User: The target is a SpoIIAA-like protein from Xanthomonadaceae: MAQASFQIVFSTHPFGLKARVRGEATFESTVAYWYAIVAELDKRPSAGLLLIDEMTGAPLSEEHWRQLVEMMKGGPLERLRIAHVKPMGLERIEYCEIFALEAGMHARVFTDEAEAVLWLRHGLS

The starting nanobody, numbered sequentially along its chain, is: DVQLVESGGGLVQPGGSLRLSCAASGFIFSLYNMGWFRQAPGKEREFIGAINFYDGITYYAVSEKGRFTISRDNSKNTLYLQMNSLRPEDTAVYYCAAKNGFKLGVREEEAYDYWGQGTLVTVSS

In silico complex, binder last:
């Protein structure tokens, strides 16, 4: 897989880890970039994640979102406050939030980064 | 019906080389991290090395210090272990293992979801 079609950049943020991801969205590239986030959190533990998702292409299916969240159960993402910002629109991304909540994860999806930052700040105060 | 089937074990002289293979089926091989473990008679199973699915980064036990090389071929659903400069203390049953990349732990056998039956390697004069 080493040639996954995405780039990810990590930086520090007052409320946790910030990640910006770019590339073409497929189920495989989406699994891969979430794994990269998990690997970074293992090195630099955080209570919050601000994910700026600039991936392009067809949105993942409902079934793919369900599978992805199921793979995440029992892992480090369960205790993390996750703000997932998708500036290019929310088509079918709501399944990520729905399935994450069903799995007991603290995740929310936004189109606006400023709104996401406020939500992260509120949960950390 | 997940299967991991190791092959390539056998008798080899000290200083020799051997290449182990692990054929995988029943799961999406390209999305799993893979590892090699071994168990010598009367000892606990020990970590040899692992390889990540998304970036191909390898991890090795300190004791192996460059004698072993892990690789994978996603088109053939196969994991490899190249062993060089073999010594009598390398005599063991060698196991292939697979883990969900969202679970923490690389070196701990408890992190691995699926296991092969093992292949015996004997290093003897």
């Amino acid at each position: 897989m080493a040639q996954a079609s995405f780039q990810i950049v990590f930086s520090t943020h007052p409320f946790g880890l910030k990640a910006r991801v770019r590339g073409e969205a497929t189920f495989e590239s989406t699994v891969a970039y979430w794994y990269a986030i998990v690997a970074e959190l293992d090195k630099r533990p955080s209570a919050g994640l601000l994910l700026i998702d600039e991936m392009t292409g067809a949105p993942l299916s409902e079934e793919h979102w369900r599978q992805l969240v199921e793979m995440m159960k029992g892992g480090p993402l369960e205790r993390l406050r996750i703000a997932h910002v998708k500036p290019m629109g929310l088509e079918r991304i709501e399944y990520c939030e729905i399935f994450a909540l069903e799995a007991g994860m603290h995740a929310r999806v936004f189109t606006d980064e400023a709104e996401a930052v406020l939500w992260l700040r509120h949960g950390l105060s | 019906d997940v299967q991991l089937v190791e092959s390539g074990g056998g008798l080899v002289q000290p200083g020799g080389s051997l290449r182990l293979s692990c054929a995988a089926s029943g799961f999406i091989f390209s999305l799993y991290n893979m590892g090699w473990f071994r168990q010598a008679p009367g000892k606990e199973r020990e970590f040899i090395g692992a390889i990540n699915f998304y970036d191909g980064i390898t991890y090795y036990a300190v004791s192996e210090k460059g004698r072993f090389t892990i690789s994978r071929d996603n088109s053939k659903n196969t994991l490899y272990l190249q062993m060089n400069s073999l010594r009598p203390e390398d005599t063991a049953v060698y196991y292939c293992a697979a883990k969900n990349g969202f679970k923490l732990g690389v070196r701990e056998e408890e992190a691995y979801d699926y296991w092969g039956q093992g292949t015996l390697v004997t290093v003897s004069s």

Reply: All structures and binding effects discussed here are computed, and none is measured.

User: What does D55F do in the first trial?

Reply: D55, in the binder's CDR2, only grazes target A2. The substitution is predicted to impair binding, so the starting design remains the parent sequence. No reliable pose emerges for the variant, and that faint original contact does not explain the loss.

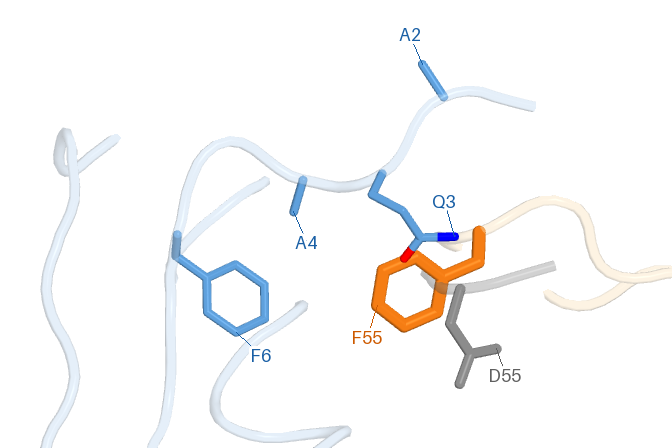
D55F beside target A2, Q3, A4 and F6, with the old side chain gray, the new one orange and target residues blue. Here and below, any dashes link polar atoms that lie close in one sampled model; the discussion ignores those that don't recur across predictions.

User: How about L31H in CDR1?

Reply: L31 rests against target F27, E28 and V31. With histidine, predicted binding is greatly reduced, and the complex cannot be modelled with confidence. A polar ring is probably a poor partner for the greasy side chains of F27 and V31.

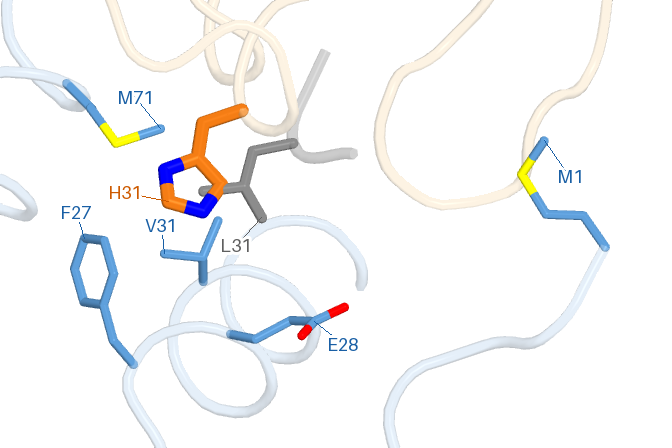
L31H with target M1, F27, E28, V31 and M71.

User: What happens with N100W?

Reply: N100, in CDR3, forms a hydrogen bond to the backbone of target M71. Tryptophan is predicted to impair binding severely. There is no dependable structure to inspect, but its bulky double ring may not fit so close to the target's main chain.

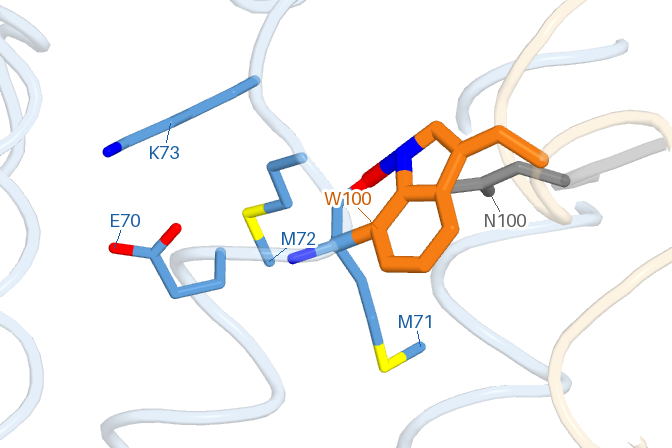
N100W with target E70, M71, M72 and K73.

User: And F53I?

Reply: This CDR2 phenylalanine lies against V31, A32 and Y35 on a target helix. Predicted binding is essentially unchanged, and the parent sequence keeps F53. Isoleucine touches only Y35, which suggests that a branched hydrophobic side chain there is enough in this background.

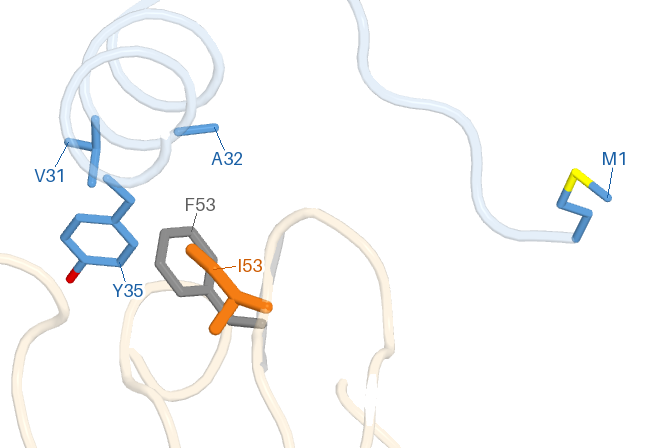
F53I with target M1, V31, A32 and Y35.

User: What does F102W do?

Reply: F102, in CDR3, nestles among target V31, W34, Y35, V38, L68, M71 and M72. Predicted binding is sharply reduced, with no trustworthy placement for the variant. Those residues appear to form a hydrophobic pocket that accepts phenylalanine but is too tight for tryptophan.

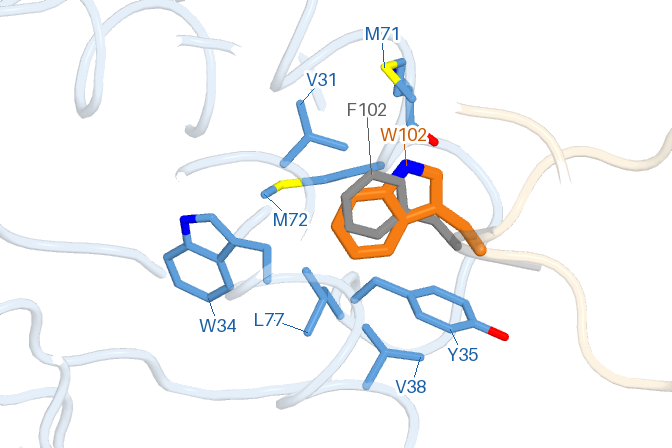
F102W with target V31, W34, Y35, V38, M71, M72 and L77.

User: What about its neighbor, with K103N?

Reply: K103 has no persistent contact with the target. The substitution is predicted to improve binding and joins the parent sequence. N103 brushes G74 in a target loop, while binder L104 gains contact with target Y35. A shorter, uncharged side chain may let this stretch of CDR3 settle closer.

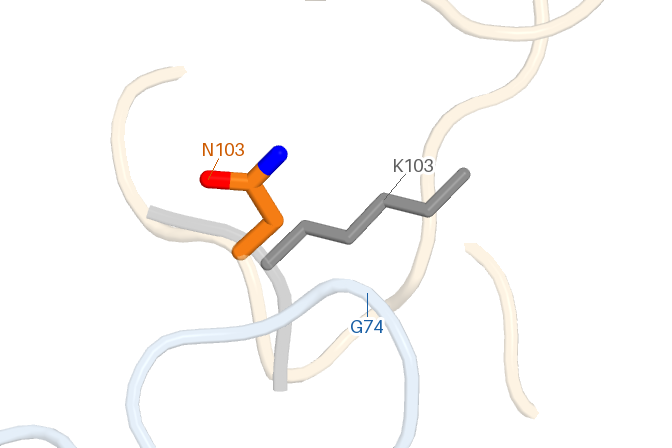
K103N with target G74.

User: How does D113N fare on that parent sequence?

Reply: D113 sits late in CDR3 and does not steadily engage the target. Predicted binding is about the same, so D113 stays. The asparagine finds no partner either. Elsewhere, binder N103 gains contact with target G75 and binder N100 loses its hydrogen bond to target M71, shifts that may be minor or may cancel.

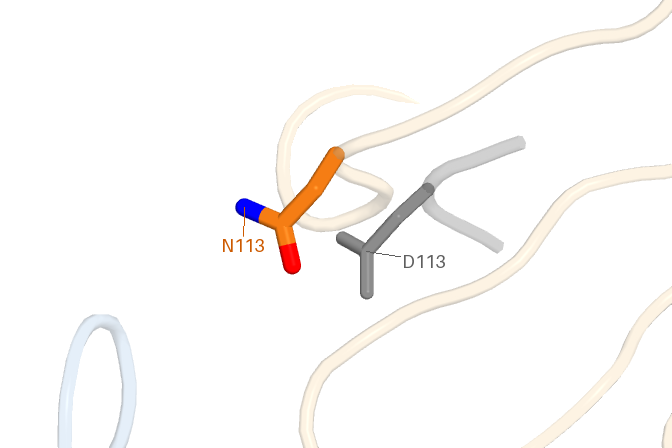
D113N, with no target residue near enough to draw.

User: What if G105R and A111K are made together?

Reply: Neither G105 nor A111, both in CDR3, has a lasting target contact. Predicted binding is improved, and both substitutions are carried forward. R105 forms a salt bridge with target D42, whereas K111 has no steady partner. The new charge pair is a plausible explanation, but neither substitution is tried alone, so the gain belongs to the two together.

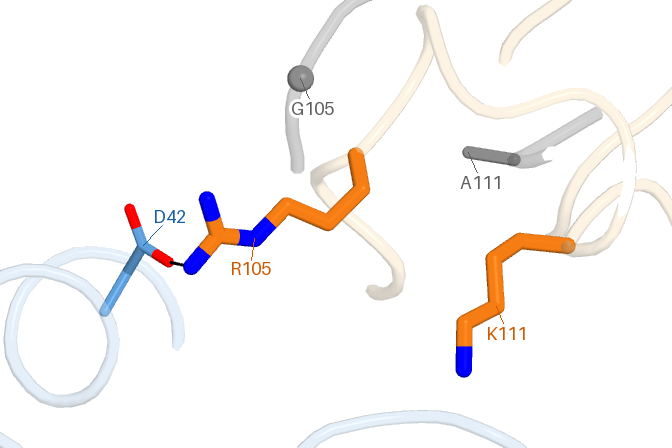
G105R and A111K with target D42.

User: Back in CDR1, what does L31V do?

Reply: In the current parent sequence, L31 touches target F27 and M71. Valine is predicted to impair binding and is not kept. It contacts target F27, V31 and M71. Binder I28 also gains target F27 and binder F102 gains target V31, while binder F53 loses target M71. The shorter side chain may shift the interface into a poorer fit despite the added contacts. Together with the histidine result, this suggests that both reach and hydrophobicity matter here.

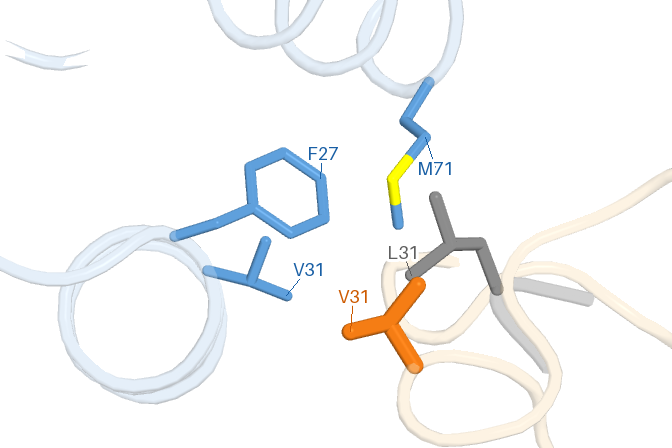
L31V with target F27, V31 and M71.

User: What comes of F102M?

Reply: F102 is now surrounded by target W34, Y35, V38, M71, M72 and L77. Predicted binding is reduced. Methionine retains these contacts except L77. Its flexible, nonpolar chain can evidently occupy the modelled pocket, but probably fills it less well than a flat, rigid ring.

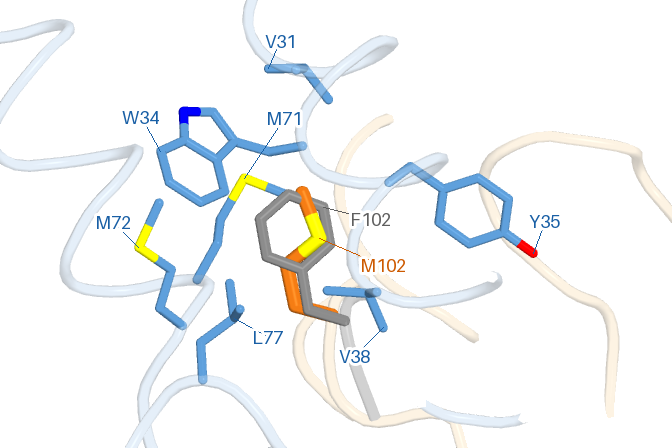
F102M with target V31, W34, Y35, V38, M71, M72 and L77.

User: And the same exchange in CDR2, F53M?

Reply: Here F53 leans on target V31, Y35 and M71. The substitution is predicted to impair binding greatly. Methionine keeps Y35 and M71 but loses V31. That loss alone is not a sufficient explanation, since isoleucine also gives up V31 at no clear cost. Methionine's flexibility may be the problem, or this parent sequence may depend more on the ring than the starting one does.

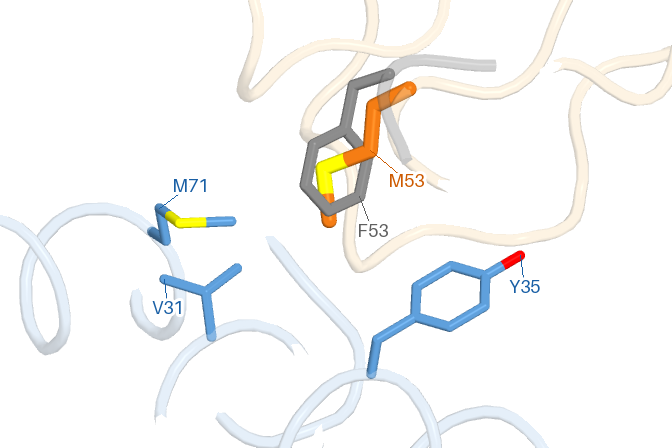
F53M with target V31, Y35 and M71.

User: What is the effect of G101E?

Reply: G101, in CDR3, lightly contacts target Y35 and M71. With glutamate, predicted binding is much reduced, and no convincing pose is found. A charged side chain may be crowded at the rim of the hydrophobic pocket, or the loop may need a backbone shape that glycine adopts most easily.

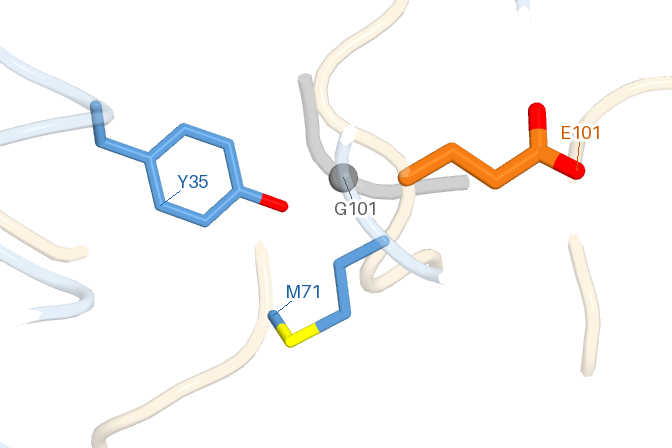
G101E with target Y35 and M71.

User: How does F102V compare with the parent sequence?

Reply: F102 again starts among target W34, Y35, V38, M71, M72 and L77. Valine is predicted to impair binding heavily. The variant's placement is uncertain, but valine is probably too short to reach the pocket walls that methionine still touches.

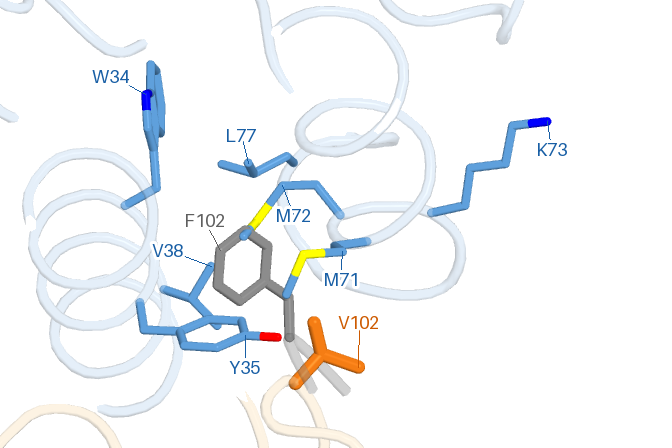
F102V with target W34, Y35, V38, M71, M72, K73 and L77.

User: And F102Y?

Reply: This adds a hydroxyl to the ring that contacts those same target residues. Predicted binding is strongly reduced, and the modelling yields no reliable complex. The hydroxyl likely makes the side chain too long, or buries a polar group without a hydrogen-bond partner.

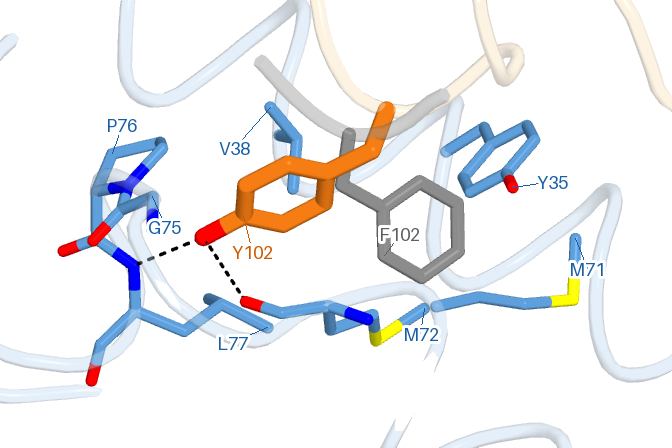
F102Y with target Y35, V38, M71, M72, G75, P76 and L77.

User: What does N100P do?

Reply: N100 currently touches target M71 and hydrogen-bonds to the backbone of target K73. Proline is predicted to improve binding and enters the parent sequence. It lies against both M71 and K73. Binder F102 gains a backbone-to-backbone hydrogen bond with target M71 and contact with target V31, and binder N103 settles against target G74. Meanwhile, F102 loses target L77 and binder L104 loses target D42.

Proline may hold CDR3 in a shape that aligns the two backbones. Asparagine's hydrogen bond seems dispensable, so tryptophan's poor result here more likely reflects bulk.

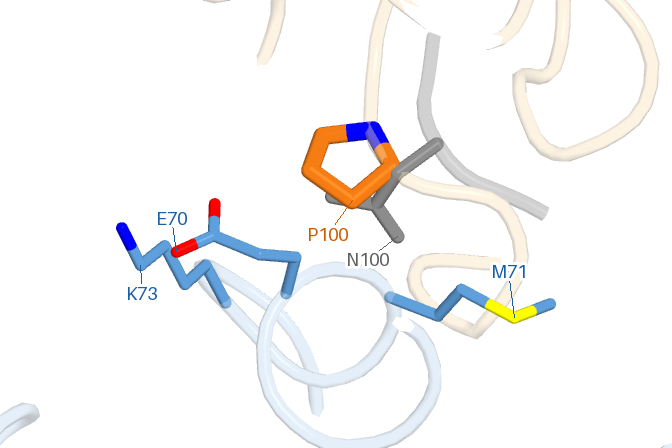
N100P with target E70, M71 and K73.

User: What about D113N in this background?

Reply: D113 still has no stable contact with the target. Predicted binding is effectively unchanged, and the substitution is left out. N113 makes no steady contact either, so the charge at this position appears to matter little.

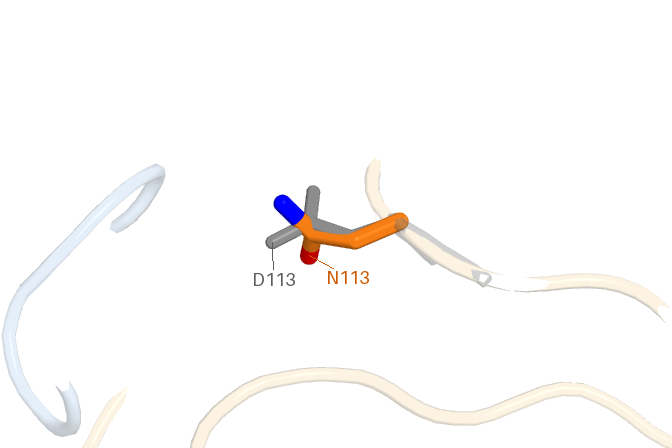
D113N, with no target residue within drawing range.

User: Which design ranks highest, and what does this target want from a binder?

Reply: The best design carries N100P, K103N, G105R and A111K, and its predicted binding is greatly improved over the start, with a confidently modelled interface. Its sequence is: DVQLVESGGGLVQPGGSLRLSCAASGFIFSLYNMGWFRQAPGKEREFIGAINFYDGITYYAVSEKGRFTISRDNSKNTLYLQMNSLRPEDTAVYYCAAKPGFNLRVREEEKYDYWGQGTLVTVSS

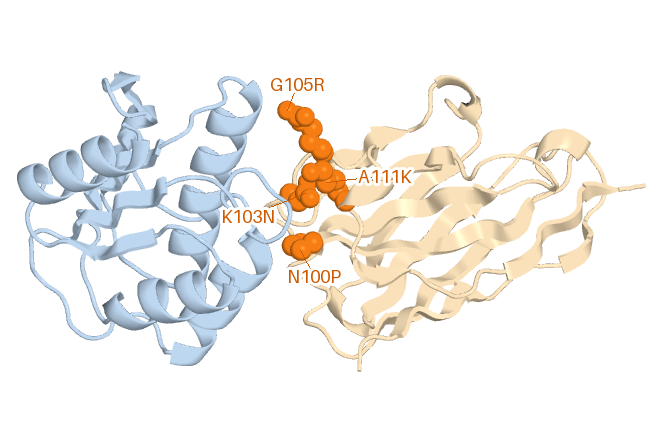
The whole final complex, with the target pale blue, the binder pale orange and side chains that differ from the start as orange spheres.

Above all, the predictions favor phenylalanine at binder position 102, in the pocket lined by target V31, W34, Y35, V38, L68, M71 and M72. Around it, they favor proline at 100 against target M71 and K73, glycine at 101, and asparagine at 103, which hydrogen-bonds to the backbone of target G74. Binder L104 covers target Y35, V38 and A39. Binder R105 pairs with target D42, though its predicted benefit is seen only alongside K111.

Outside CDR3, they favor leucine at 31 against target F27, Q67 and M71, and phenylalanine at 53 against target V31, Y35 and M71, with isoleucine tolerated in the starting background. Target Y35 is a hub, also touching binder Y54 and hydrogen-bonding with binder N52 and D55.

The predictions argue against larger, smaller or more polar side chains at binder position 102, great bulk at 100, glutamate at 101, a polar or shorter residue at 31, methionine at 53 and phenylalanine at 55.